Side-chain changes in a minibinder against a VRR-NUC domain-containing protein

Sequence of the target, a VRR-NUC domain-containing protein: MPTNKPLEKSIENILRKAVEDEGGVCLKWTCPGHRGVPDRMILFPGGIIAFVELKRPGAKVKAGGLQEWWRMKILSFGFPCYEISTAGDARHLVDFLSTRSFIQTAQDDAD

Starting binder and first parent sequence: SKKFSKKERQEIVDLLKDVVNELIEILDKGDSQELKDYKEMFKSMFKELKGLIEDPKVPSELIEAVLRIIKLLQEVAANKEFKKLVEEESNQ

Every structure and effect described here was computed by a predictive model, not measured.

1. The binder change L72→I was predicted to weaken binding. In helix 3, leucine had rested against target F77 and F79, and isoleucine kept both partners. Elsewhere, the binder gained contacts with target K28 and T30, while binder Y38, A65 and R68 lost touch with target W70, L43 and G47, respectively. Isoleucine branches closer to the backbone than leucine and may have seated the helix differently, although its own contacts did not explain the drop.

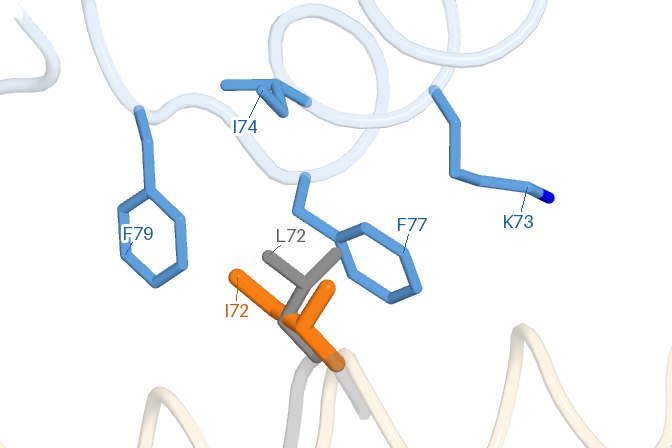
Binder change L72→I, with the old side chain in gray, the new one in orange, and target K73, I74, F77 and F79 in blue. The close-ups each come from a single predicted structure, whose polar contacts are dashed; the description keeps to bonds found in a majority of the models.

2. With F42→K, the design ranked far lower than the parent sequence. The phenylalanine in binder helix 2 had lain against target W70, but with lysine there the binder could no longer be placed reliably. Trading an aromatic ring for a charged chain probably removed an important hydrophobic contact.

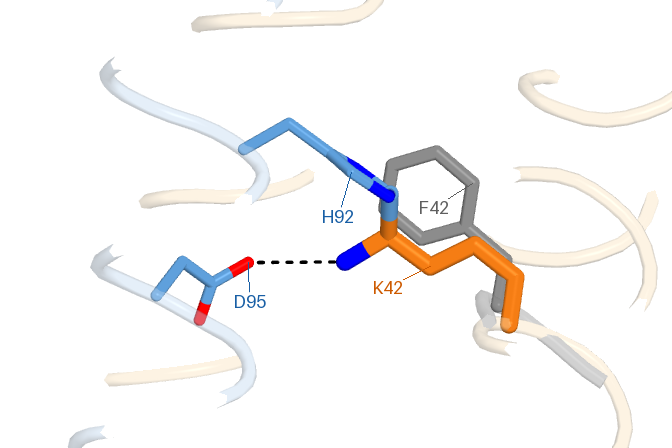
Binder change F42→K, with the old binder laid onto the new pose and target H92 and D95 drawn.

3. Predicted binding was essentially unchanged by E22→Q. Neither glutamate nor glutamine at this position in binder helix 1 made a consistent contact with the target, which likely explained why removing the charge mattered so little. The parent sequence kept E22.

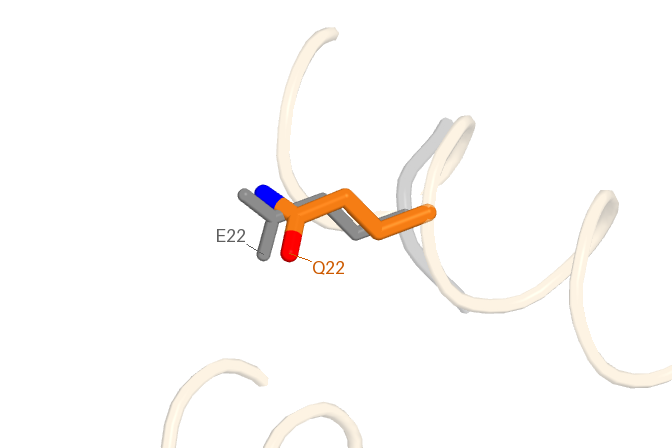
Binder change E22→Q, with no target residue close enough to be drawn.

4. The design carrying M41→V + K71→W was expected to be a weaker binder. In helix 2, binder M41 had reached target W29, C31 and W70, whereas the shorter valine reached only W29. In helix 3, tryptophan turned a glancing contact with target F77 into a fuller one. Lost reach at position 41 was a plausible cause, but neither change was tested alone.

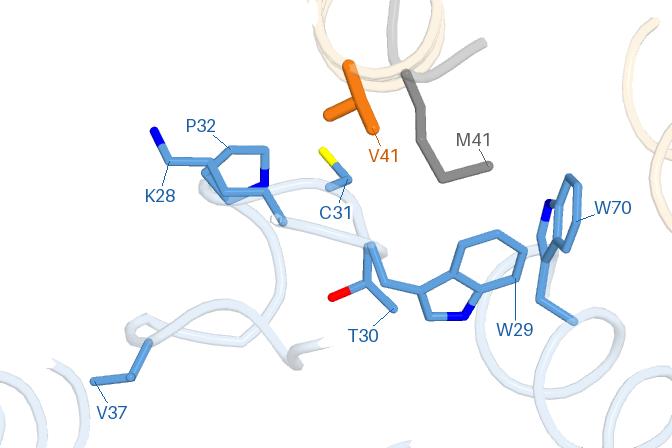
Binder change M41→V, shown with target residues including W29, C31 and W70.

5. After L72→N, the design was predicted to bind much more weakly. Asparagine stayed against target F77 and F79 and even added a hydrogen bond to the backbone of F77, while binder I69 lost its contact with target L43. Burying a polar amide costs it favorable interactions with water, and the new bond probably did not repay that cost. Together with the milder drop for isoleucine, this suggested that the site favored both the hydrophobicity and the shape of leucine.

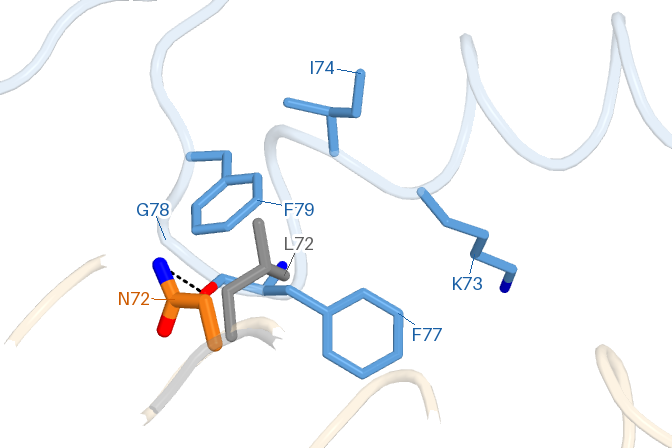
Binder change L72→N, shown with target K73, I74, F77, G78 and F79.

6. The K71→E design ranked about level with the parent sequence and was not carried forward. Lysine in binder helix 3 had only grazed target F77, and glutamate lay more fully against it. Since even a charge reversal made little difference, this position appeared to depend little on charge.

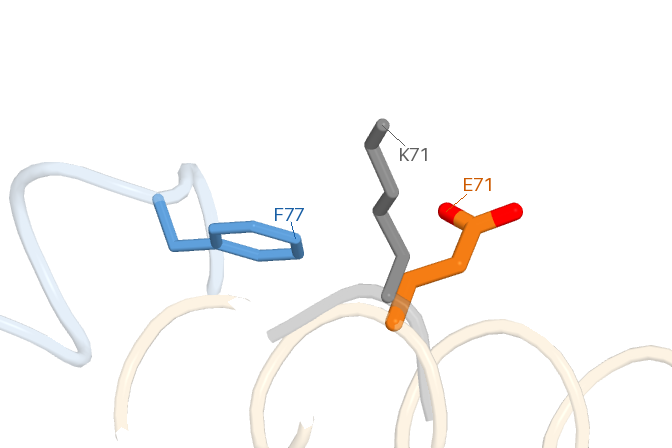
Binder change K71→E beside target F77.

7. Predicted binding was reduced by E48→T + N79→I. Threonine in binder helix 2 settled against target L27, which glutamate had only brushed. In the loop after helix 3, isoleucine kept the asparagine's contact with target W69 and added one with K73, while binder A65 lost target I49. A hydrocarbon side chain offers nothing to a lysine's charge, which may have limited the value of that new contact, but the drop could not be assigned to either change.

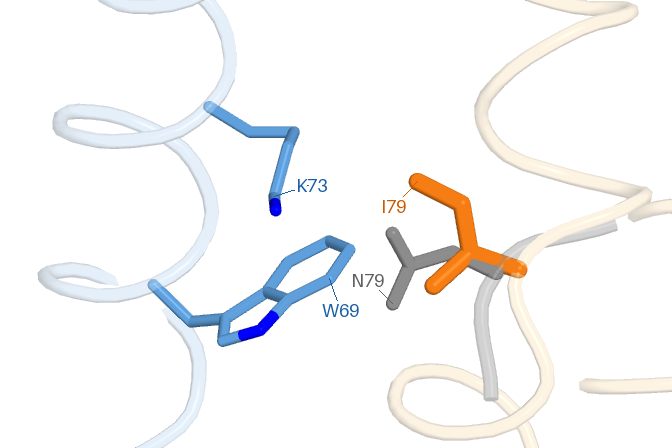
Binder change N79→I beside target W69 and K73.

8. F42→V was predicted to weaken binding. Where the phenylalanine in binder helix 2 had met target W70, valine made no lasting contact with the target. It was less damaging than lysine had been, but hydrophobic character alone seemed insufficient: the side chain apparently also had to be large enough to reach the tryptophan.

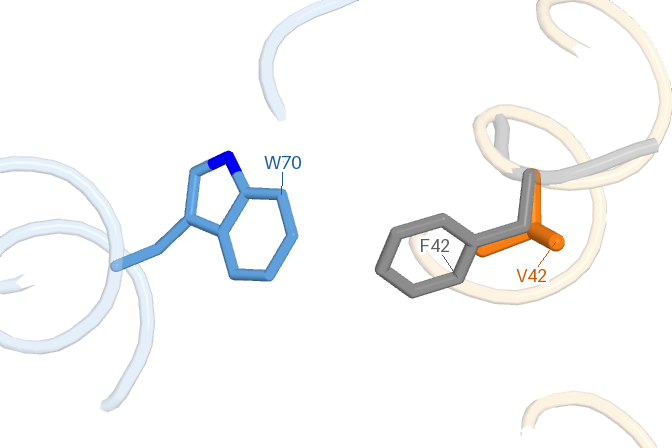
Binder change F42→V, shown with target W70.

9. The L62→K design was expected to be a far weaker binder. Leucine in binder helix 3 had nestled among target V25, L43, F44 and P45, and the lysine variant yielded no dependable arrangement of the complex. That patch was nonpolar, so a charged group placed there probably had nothing to compensate it for leaving water.

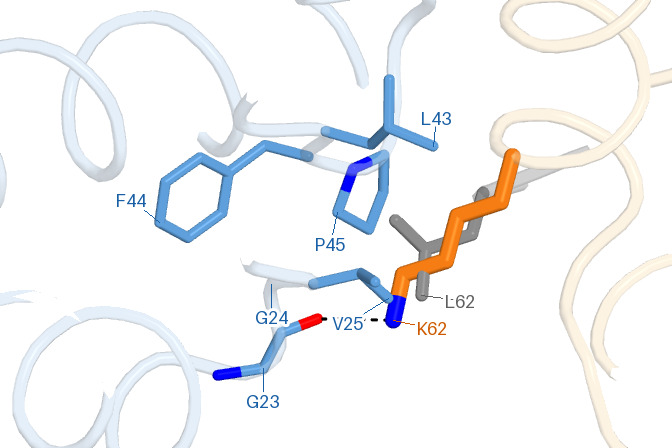
Binder change L62→K, shown with target residues including V25, L43, F44 and P45.

10. R68→K left predicted binding about the same. Like arginine, lysine in binder helix 3 donated a hydrogen bond to the backbone of target G47 and lay along target G47, I49 and F79. Both residues have a long aliphatic stem ending in a positively charged donor, which likely made them interchangeable here. The parent sequence kept R68.

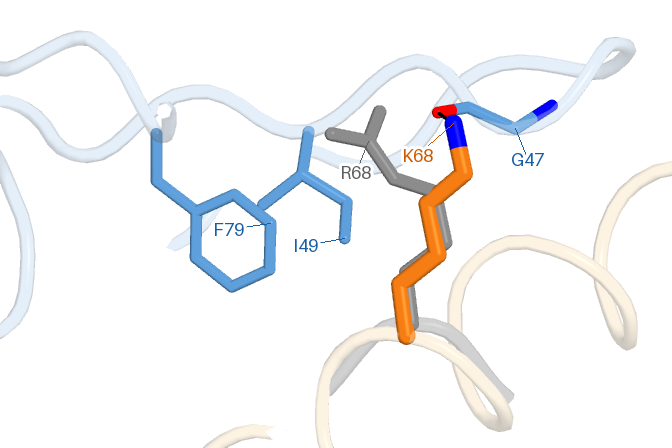
Binder change R68→K, shown with target G47, I49 and F79.

11. With S1→T, the design ranked much as the parent sequence did. The binder's N-terminal serine had only skimmed target D108 and D109, and threonine skimmed D109 alone. A conservative swap at so marginal a contact seemed to matter little, and the starting binder remained the parent sequence.

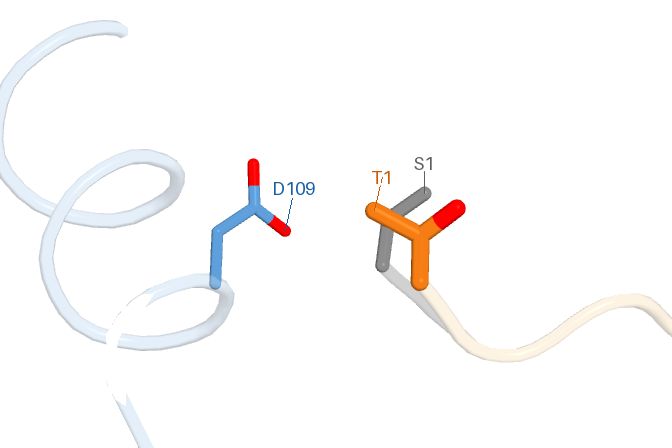
Binder change S1→T near target D109.

12. The A65→L + E75→D design was predicted to bind more tightly, and it became the parent sequence. Both changes lay in binder helix 3. Leucine met the same target residues as alanine, L43, G47 and I49, but offered them more nonpolar surface. Aspartate kept the glutamate's contact with target F77 and formed a salt bridge with target K73. Elsewhere, binder E48 gained a hydrogen bond to the backbone of target K28, and binder L72 gained contact with target K73. Fuller packing, the new charge pair or both could have been responsible, since no design separated the changes.

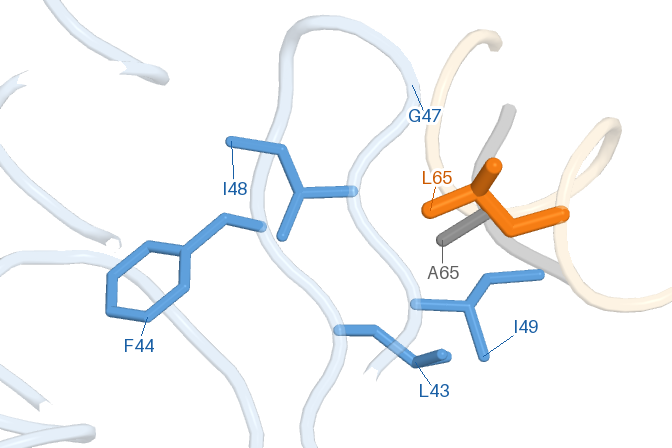
Binder change A65→L, shown with target L43, F44, G47, I48 and I49.

13. Against the new parent sequence, S44→G + F82→N ranked far lower. Serine in binder helix 2 had made only slight contact with target K28, while phenylalanine in helix 4 had rested on target L66 and W69. With both replaced, the binder's position on the target became uncertain. Losing the aromatic ring was a likely cause, but glycine can also destabilize a helix, and the two effects could not be told apart.

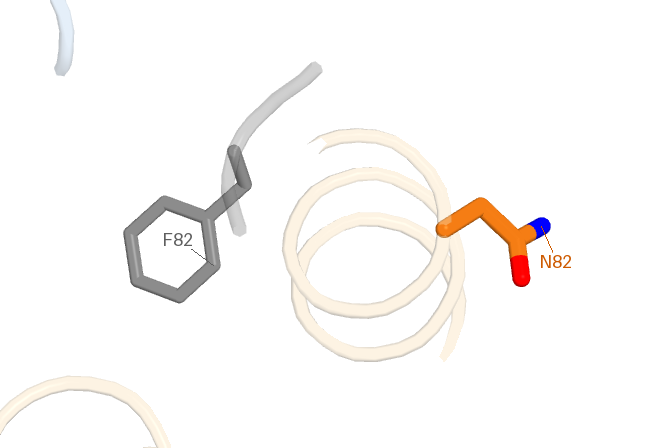
Binder change F82→N, with the old binder laid onto the new pose and no target residue close enough to be drawn.

14. L72→M + N79→W reduced predicted binding. Methionine in binder helix 3 retained target F77 and F79 but exchanged the leucine's contact with K73 for one with I74. Tryptophan in the binder loop touched target K73 as well as W69, just as isoleucine had. Both designs with a hydrophobic residue at position 79 thus ranked lower, although each carried a second change that may have been responsible.

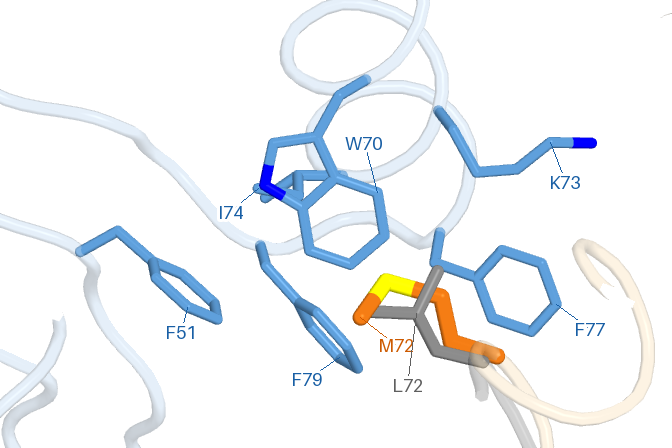
Binder change L72→M, shown with target F51, W70, K73, I74, F77 and F79.

15. N79→D was predicted to strengthen binding, and it joined L65 and D75 in the parent sequence. Aspartate preserved the loop's contact with target W69 and added a salt bridge to target K73, already the partner of binder D75. Because asparagine and aspartate are nearly the same size, the negative charge was the likeliest source of the gain. Contacts also shifted along binder helix 2: E40 replaced Y38 against target P32, S44 gained a hydrogen bond to the backbone of target T30, and E48 lost its bond to target K28.

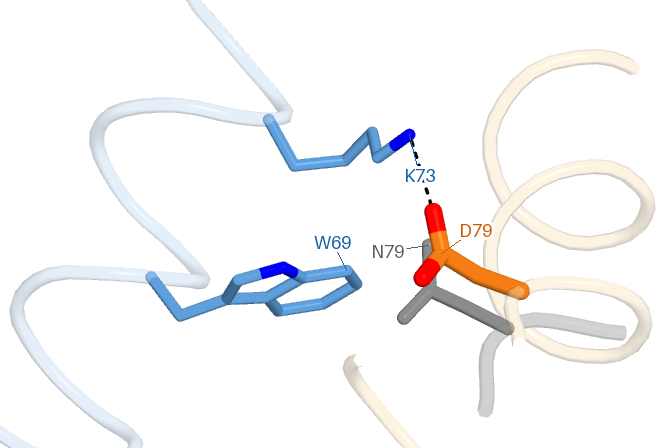
Binder change N79→D beside target W69 and K73.

16. The M41→W + R68→Q design was predicted to bind more weakly than this updated parent sequence. Tryptophan in binder helix 2 kept target W29 and W70, traded C31 for T30 and formed a hydrogen bond to the backbone of W29. Its neighbors, however, lost contacts: binder E40 with target P32, and binder S44 with target W29 and the backbone of T30. In helix 3, glutamine kept target I49 but lost F79 and the hydrogen bond to G47. Crowding by the large ring, the shorter reach of glutamine or both may have contributed.

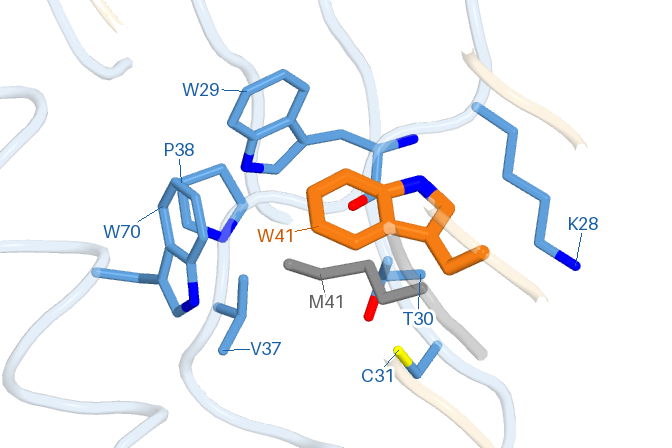
Binder change M41→W, shown with target residues including W29, T30, C31 and W70.

17. With R68→F, the design ranked lower than the parent sequence. Phenylalanine in binder helix 3 still lay against target I49 and F79, but it could not donate the arginine's hydrogen bond to the backbone of target G47. Lysine had kept that bond and held its rank, whereas the glutamine and phenylalanine designs both lost it and fell, suggesting that the bond mattered.

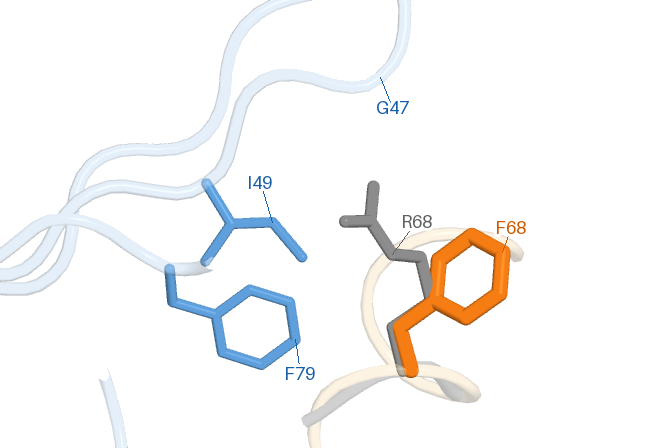
Binder change R68→F, shown with target G47, I49 and F79.

The best design overall was design 15, which carried A65→L + E75→D + N79→D. It ranked far higher than the starting binder, and its interface was predicted with confidence.

Its sequence: SKKFSKKERQEIVDLLKDVVNELIEILDKGDSQELKDYKEMFKSMFKELKGLIEDPKVPSELIELVLRIIKLLQDVAADKEFKKLVEEESNQ

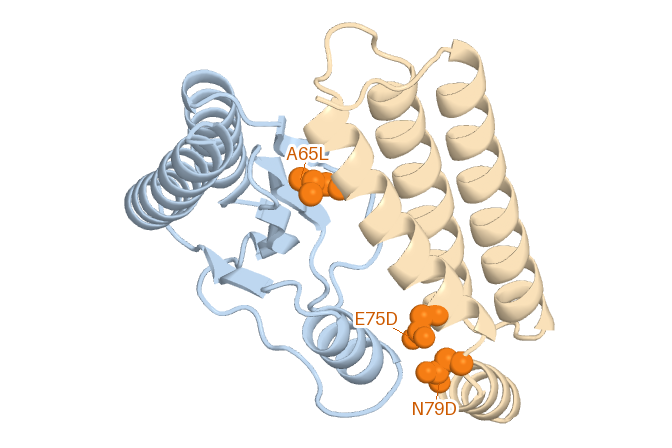
The whole final complex, with the target in pale blue, the binder in pale orange, and the side chains from A65→L + E75→D + N79→D as orange spheres.

Against this target, the predictions favored a broad hydrophobic face with side chains of well-matched size. The clearest supports were binder F42, a large aromatic residue against target W70; binder L62, on the nonpolar patch of target V25, L43, F44 and P45; and binder L72, against target F77 and F79. Paired changes gave less direct support to a long, flexible methionine at binder position 41, leucine at 65 against target L43 and I49, and phenylalanine at 82 against target L66 and W69.

Around that face, the predictions favored specific polar partners: aspartate at binder position 79, and possibly at 75, to pair with target K73, and arginine or lysine at 68 to reach the backbone of target G47. Binder positions 1, 22 and 71 tolerated the single changes tried. The predictions disfavored charged or polar residues at the main hydrophobic positions, shorter or differently branched replacements there, and loss of the hydrogen bond from position 68.